Target, a zinc-ribbon domain-containing protein from Sphingomonadaceae: MARYVNGLKVPTAIFEAAAFHYDVKVSCRCGHTAVFAPHGLWWKFYRKGWHDNFFDARERFYCRMCWLAAKRKVRPIRVESVKQLIVVELPLPDERIWKRERKRFRG

Starting binder, a 123-residue nanobody: QVQLQESGGGLVQAGGSLRLSCTASGRTFSRYLMGWFRQAPGKDREFVAAIDGSGTTIDNAGSVKGRFTISRDNAKNTVYLQMNSLKPEDTAVYYCAAMPDTKFLTRDDAEYWGQGTQVTVSS

This is the structural model for those sequences.
């Protein structure tokens, strides 16, 4: 069931993420993440008969990075909806100034 | 939404080499992890090798390490398994498999499977 935060619906399940046009972000304790388009992810859960609320959904994933590093199938700590981000683009720096300042930074 | 077809199986003498191919239909082949599995008569299916969408080998089973090489050609939507120094123990049906190339995987097997190709290694 969706929650409301500051008057906005916040998805609590993969179906709701798809319905509300959010992507689904999966995060591991090791710091790695993946973002899934919601409709295909929902379809997989639906076909498998898996409960798609975000809490239960964690049990259906494992972090490939932890598997590669330590041969452990580590479950994500979080499954959540992500909002679209609007990126403000500003002019790029003069390349010579950037290179100069980058060199000065070398610790 | 992906269909997989293996080819290249056959009869080969021990010590010989064989190259399996698996062609994928569908969009965005480069977004899939590809893998090879095999099943000998009376045994469970076992993992052989896997490769990510960029062409980096993810893993090889210990029993084939140093002898089998997985590779892919994204322009041809094809994954290969080069099998060298073949042993009678390698006799099996070899299956191509695919799953999305993400940092997280679901706990089931691969999403898509081919029908398999027979490899028989005679002594």
């Amino acid at each position: 069931m969706a929650r409301y935060v500051n008057g906005l619906k916040v998805p609590t399940a993969i179906f709701e993420a798809a319905a509300f046009h959010y992507d689904v972000k999966v995060s591991c304790r090791c710091g790695h993440t993946a973002v899934f388009a919601p409709h295909g992810l929902w379809w997989k859960f639906y076909r498998k008969g898996w409960h798609d609320n975000f809490f239960d959904a964690r049990e259906r994933f494992y972090c490939r990075m932890c598997w590669l590093a330590a041969k452990r199938k580590v479950r994500p700590i979080r499954v959540e909806s992500v909002k679209q981000l609007i990126v403000v683009e500003l002019p790029l720096p003069d390349e010579r100034i950037w290179k100069r300042e980058r060199k000065r930074f070398r610790g | 939404q992906v269909q997989l077809q293996e080819s290249g199986g056959g009869l080969v003498q021990a010590g010989g080499s064989l190259r399996l191919s698996c062609t994928a239909s569908g969009r965005t082949f480069s977004r899939y992890l590809m893998g090879w599995f095999r099943q000998a008569p009376g045994k469970d299916r076992e993992f052989v090798a896997a490769i990510d969408g960029s062409g980096t080998t993810i893993d090889n089973a210990g029993s084939v390490k140093g002898r089998f090489t997985i590779s892919r050609d994204n322009a041809k939507n094809t994954v290969y398994l080069q099998m060298n120094s073949l042993k009678p123990e390698d006799t099996a049906v070899y299956y191509c498999a695919a799953m999305p190339d993400t940092k997280f995987l679901t706990r089931d097997d691969a999403e898509y499977w081919g029908q398999g190709t027979q490899v028989t290694v005679s002594s």

The site combines a strand surface around the target's V26, H32 and F36, a stretch running from E59 to L68, and two helical lysines, K44 and K48. The nanobody meets it mainly through its CDR3 loop, home to every replacement below from position 100 onward. Numbering is sequential along each chain, not an antibody scheme. All structures and outcomes here are computed, not measured. Each step modifies the best design so far, called the working design.

The first step is L33F/R107S. The binder's L33, in CDR1, rests on the target's R64, while R107 lies against R60 and Y62 and hydrogen-bonds to the backbone of E59, R60 and K73. The variant is predicted to bind less tightly than the working design, and has no reliable pose. Serine may be too short to cover that patch, though L33F could also contribute.

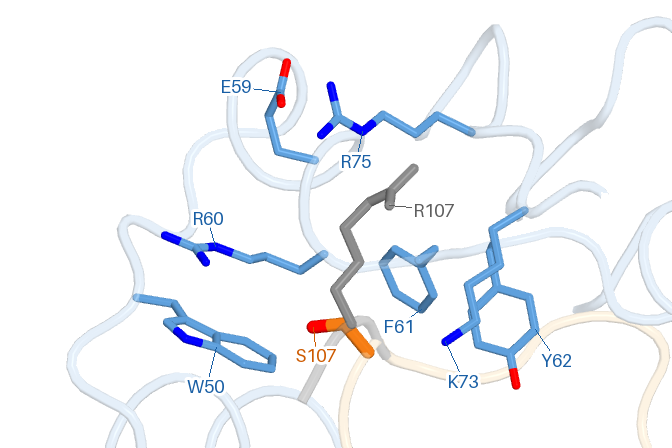
R107S near the target's E59, R60, Y62 and K73, with the old side chain gray, the new one orange and target residues blue. The close-ups each come from a single predicted structure, whose polar contacts are dashed; the text follows the consensus of the predictions, so the two can differ.

D101Y/D108L replaces two acids: D101 forms a salt bridge with the target's R64, and D108 with K44 and K48. Prediction places it below the working design. No dependable pose emerges, plausibly because neither new side chain can balance a positive charge.

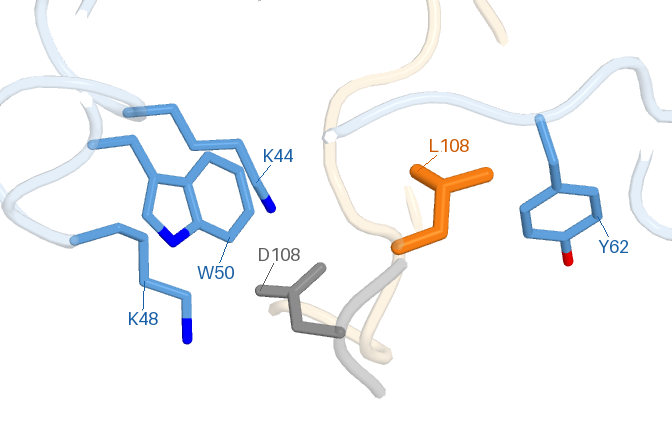
D108L laid onto the earlier pose, beside the target's K44, K48 and W50.

Next comes D52Y/E111V. The binder's D52, in CDR2, has no lasting contact, and E111 pairs with the target's K44. The predicted binding outlook is positive, and this becomes the working design. Y52 leans on the target's R64 and hydrogen-bonds to it, while D101 loses its salt bridge there. V111 and the binder's M99 meet the target's W67, and framework residue F37 reaches L68. The added nonpolar contact may explain the gain, but the two replacements share the credit.

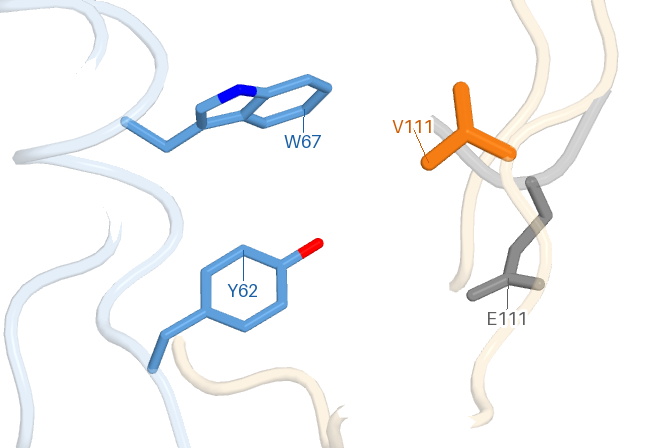
E111V near the target's Y62 and W67, with the old binder laid onto the new pose.

R107G removes the side chain from a residue now hydrogen-bonded to the target's backbone at E59 and R60. Against the working design, its modelled hold is far looser, with no trustworthy pose. Glycine can still make backbone bonds, so lost bulk or added flexibility is the likely cost.

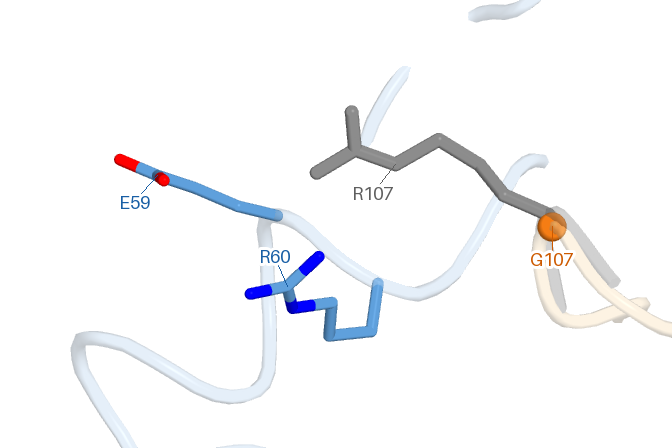
R107G beside the target's E59 and R60.

D109E lengthens an acid that, in the working design, forms a salt bridge with the target's K44. The variant is expected to bind much less tightly, and its placement is uncertain. Since the charge is unchanged, aspartate's exact reach or its influence on loop shape probably matters.

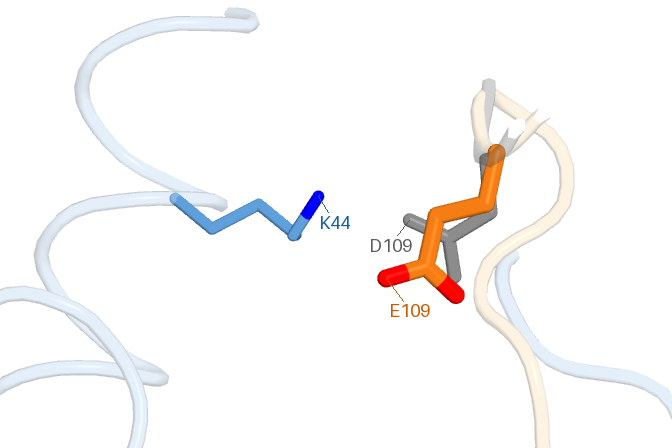
D109E beside the target's K44.

Y52D/L105V removes the binder's tyrosine from the target's R64 and alters L105, which lies on Y62 and R64 and shares a backbone hydrogen bond with Y62. The computed result falls far below the working design, without a reliable pose. Valine branches close to the backbone and may fit poorly, but this step cannot separate that from the loss of Y52.

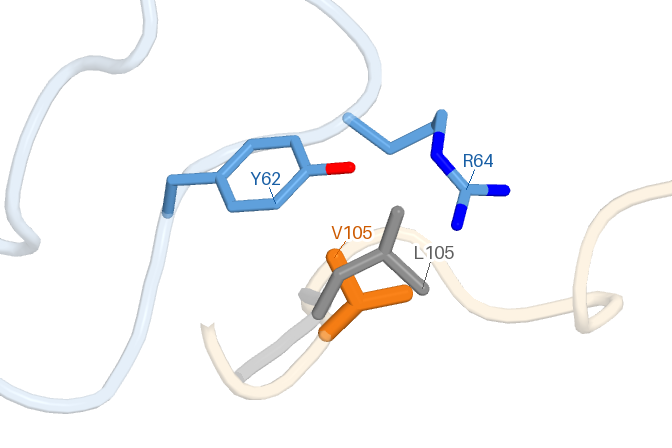
L105V beside the target's Y62 and R64.

K103Y/L105G changes that leucine again, along with K103, which touches the target's H32 and bonds backbone to backbone with R64. The predicted outlook is strongly negative, and no pose is convincing. Glycine may slacken the loop where it pairs with the target's backbone, or tyrosine may crowd H32.

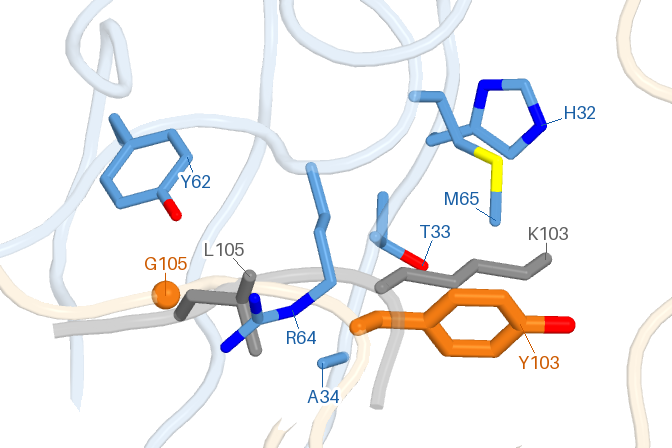
K103Y and L105G near the target's H32, Y62, R64 and M65.

In Y52F/F104E, the binder's Y52 loses its hydroxyl beside the target's R64. F104 sits deep in a pocket lined by the target's V26, C28, A34, F36, F61, C63 and P76. The modelled hold is far looser than the working design's, with no settled pose. Burying a charge in such nonpolar surroundings is the likeliest cause, although F104E is not tested alone.

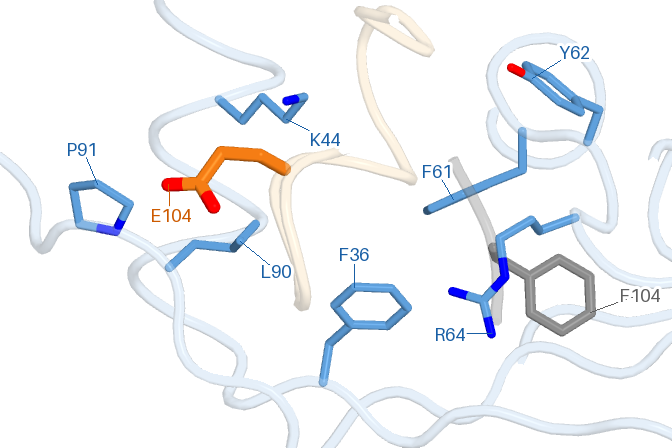
F104E laid onto the earlier pose, near the target's F36, F61 and Y62.

R107Y puts a ring in place of the arginine bonded to the target's backbone at E59 and R60. The variant is predicted to bind more tightly and becomes the working design. Y107 keeps the backbone bond to R60 and lies against R60, Y62 and K73. The binder's T106 also reaches R60, while D108 loses its bridge to K48. Tyrosine seems to supply the bulk that serine and glycine lack, without bringing positive charge to a basic patch.

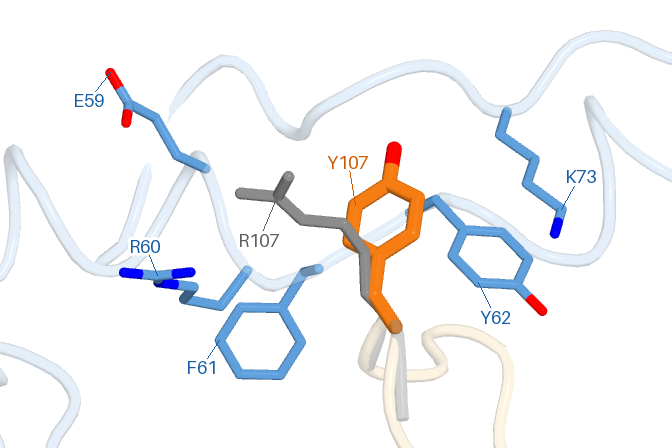
R107Y among the target's E59, R60, F61, Y62 and K73.

D108Y replaces an acid that pairs with the target's K44 and touches K48 and W50. Prediction puts it far below the working design, and the pose is unresolved. The ring that suits position 107 apparently cannot substitute for a compact negative charge one residue along.

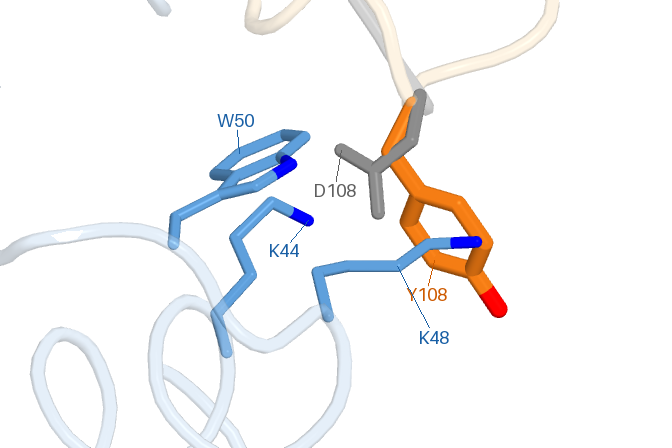
D108Y beside the target's K44, K48 and W50.

K103E/L105P revisits the lysine against the target's H32 and the leucine against Y62 and R64. The predicted outlook is neutral, so the working design stays. Both positions keep their backbone bonds, and E103 adds a hydrogen bond to H32. Y107 gains contact with the target's F61 and a bond to K73's backbone, D108 regains its bridge to K48, and the binder's T102 leaves the target's V88. The contacts do not explain why these gains bring no net benefit.

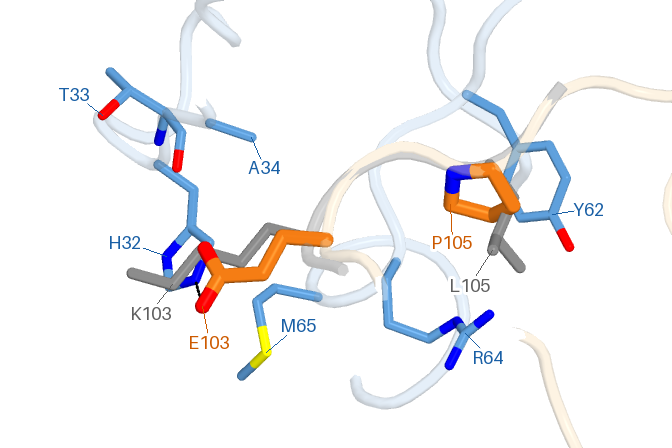
K103E and L105P near the target's H32, Y62, R64 and M65.

Y52D/L105P combines that proline with removal of the binder's tyrosine, both at positions touching the target's R64. The modelled hold is firmer, making this the working design. D52 makes no lasting contact, and the binder's M99 and T102 leave the target's R64 and V88 respectively. P105 preserves leucine's contacts, and Y107 and D108 make the same gains as in the previous step. Proline may steady the loop, though the improvement belongs to the pair. Y52 is evidently dispensable here, which casts suspicion on valine in the earlier Y52D/L105V.

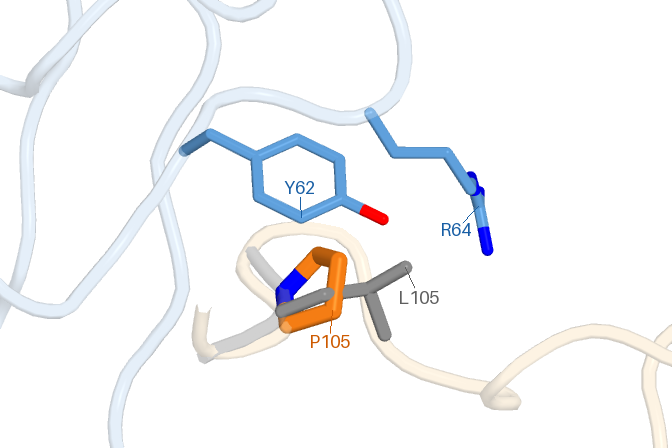
L105P beside the target's Y62 and R64.

D101W/P105Y introduces two aromatics, where D101 only grazes the target's R64 and P105 rests on Y62 and R64. The variant is expected to bind far less tightly than the working design. W101 makes a backbone hydrogen bond with R64, Y105 extends to W67, and T102 regains V88. However, V111 loses W67, and Y107 loses its F61 contact and its bond to K73. The added bulk may displace better contacts.

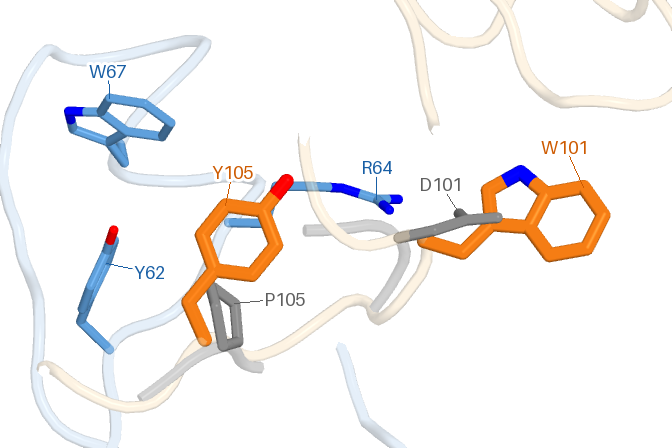
P105Y and D101W near the target's Y62, R64 and W67.

P100I/D108S changes a proline that just brushes the target's R64 and the acid bridging K44 and K48. The computed result is far below the working design, with no dependable pose. This fits the other losses of charge at 108, though removing P100 could also reshape the loop.

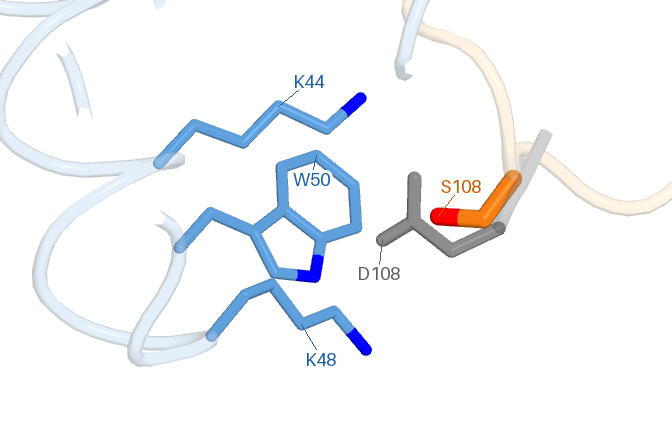
D108S laid onto the earlier pose, beside the target's K44, K48 and W50.

T106S trims a methyl group from a residue that hydrogen-bonds to the target's K44 and nestles against K44, W50, R60 and F61. The predicted outlook is negative. S106 keeps the hydrogen bond but retains only W50 as a packing partner. Elsewhere, D101 regains its bridge to R64 and F104 touches Y62, apparently too little to offset the space the methyl filled.

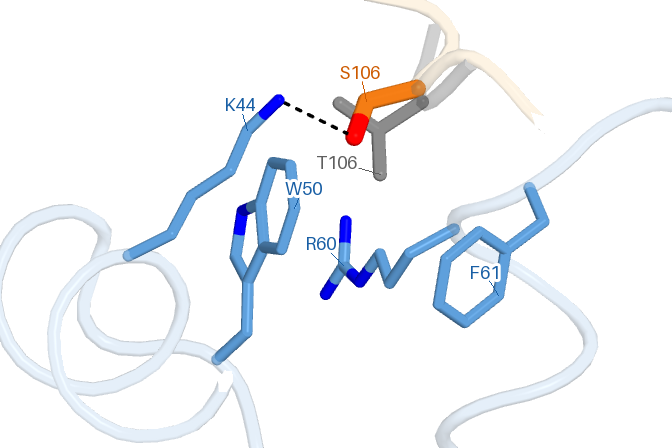
T106S among the target's K44, W50, R60 and F61.

D109Y replaces the other aspartate paired with the target's K44. Its modelled hold is far looser than the working design's, and no pose is reliable. Together with D109E, this suggests that the position needs aspartate's short shape, and probably its charge too.

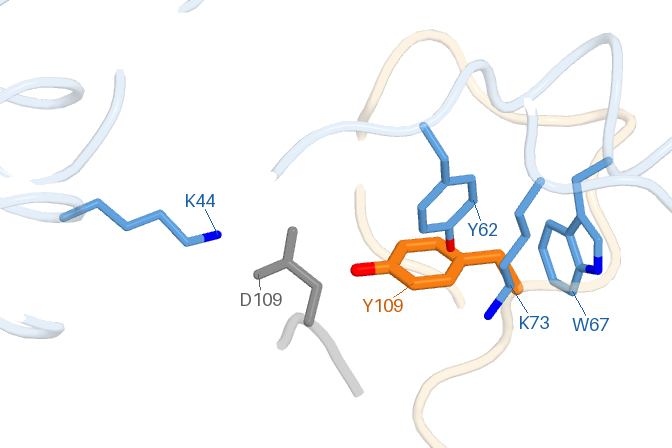
D109Y laid onto the earlier pose, near the target's K44, Y62, W67 and K73.

The best design overall carries L105P/R107Y/E111V, with position 52 back at its original aspartate. It has a confidently modelled interface and is predicted to bind far better than the start.

Final sequence: QVQLQESGGGLVQAGGSLRLSCTASGRTFSRYLMGWFRQAPGKDREFVAAIDGSGTTIDNAGSVKGRFTISRDNAKNTVYLQMNSLKPEDTAVYYCAAMPDTKFPTYDDAVYWGQGTQVTVSS

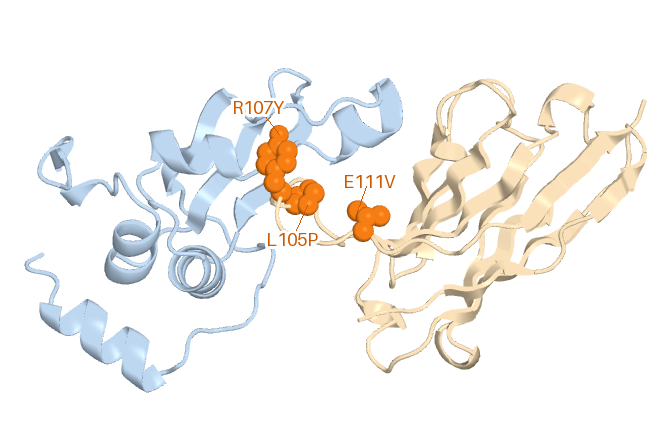
The final complex, with the target pale blue, the binder pale orange and side chains that differ from the start as orange spheres.

For this target, the predictions favor a CDR3 that pairs its backbone with the target's R60, Y62 and R64 and sinks F104 into the nonpolar pocket. Around that anchor, they favor proline at 105, threonine's hydroxyl and methyl at 106, and a neutral aromatic at 107. Aspartates at 108 and 109 serve the target's K44 and K48, while valine at 111 joins the binder's M99 and framework phenylalanines against the target's W67 and L68. The predictions argue against shrinking 106 or 107, neutralizing 108 or altering 109. With less certainty, since these were paired changes, they also discourage a charge at 104 and bulky aromatics at 101 and 105.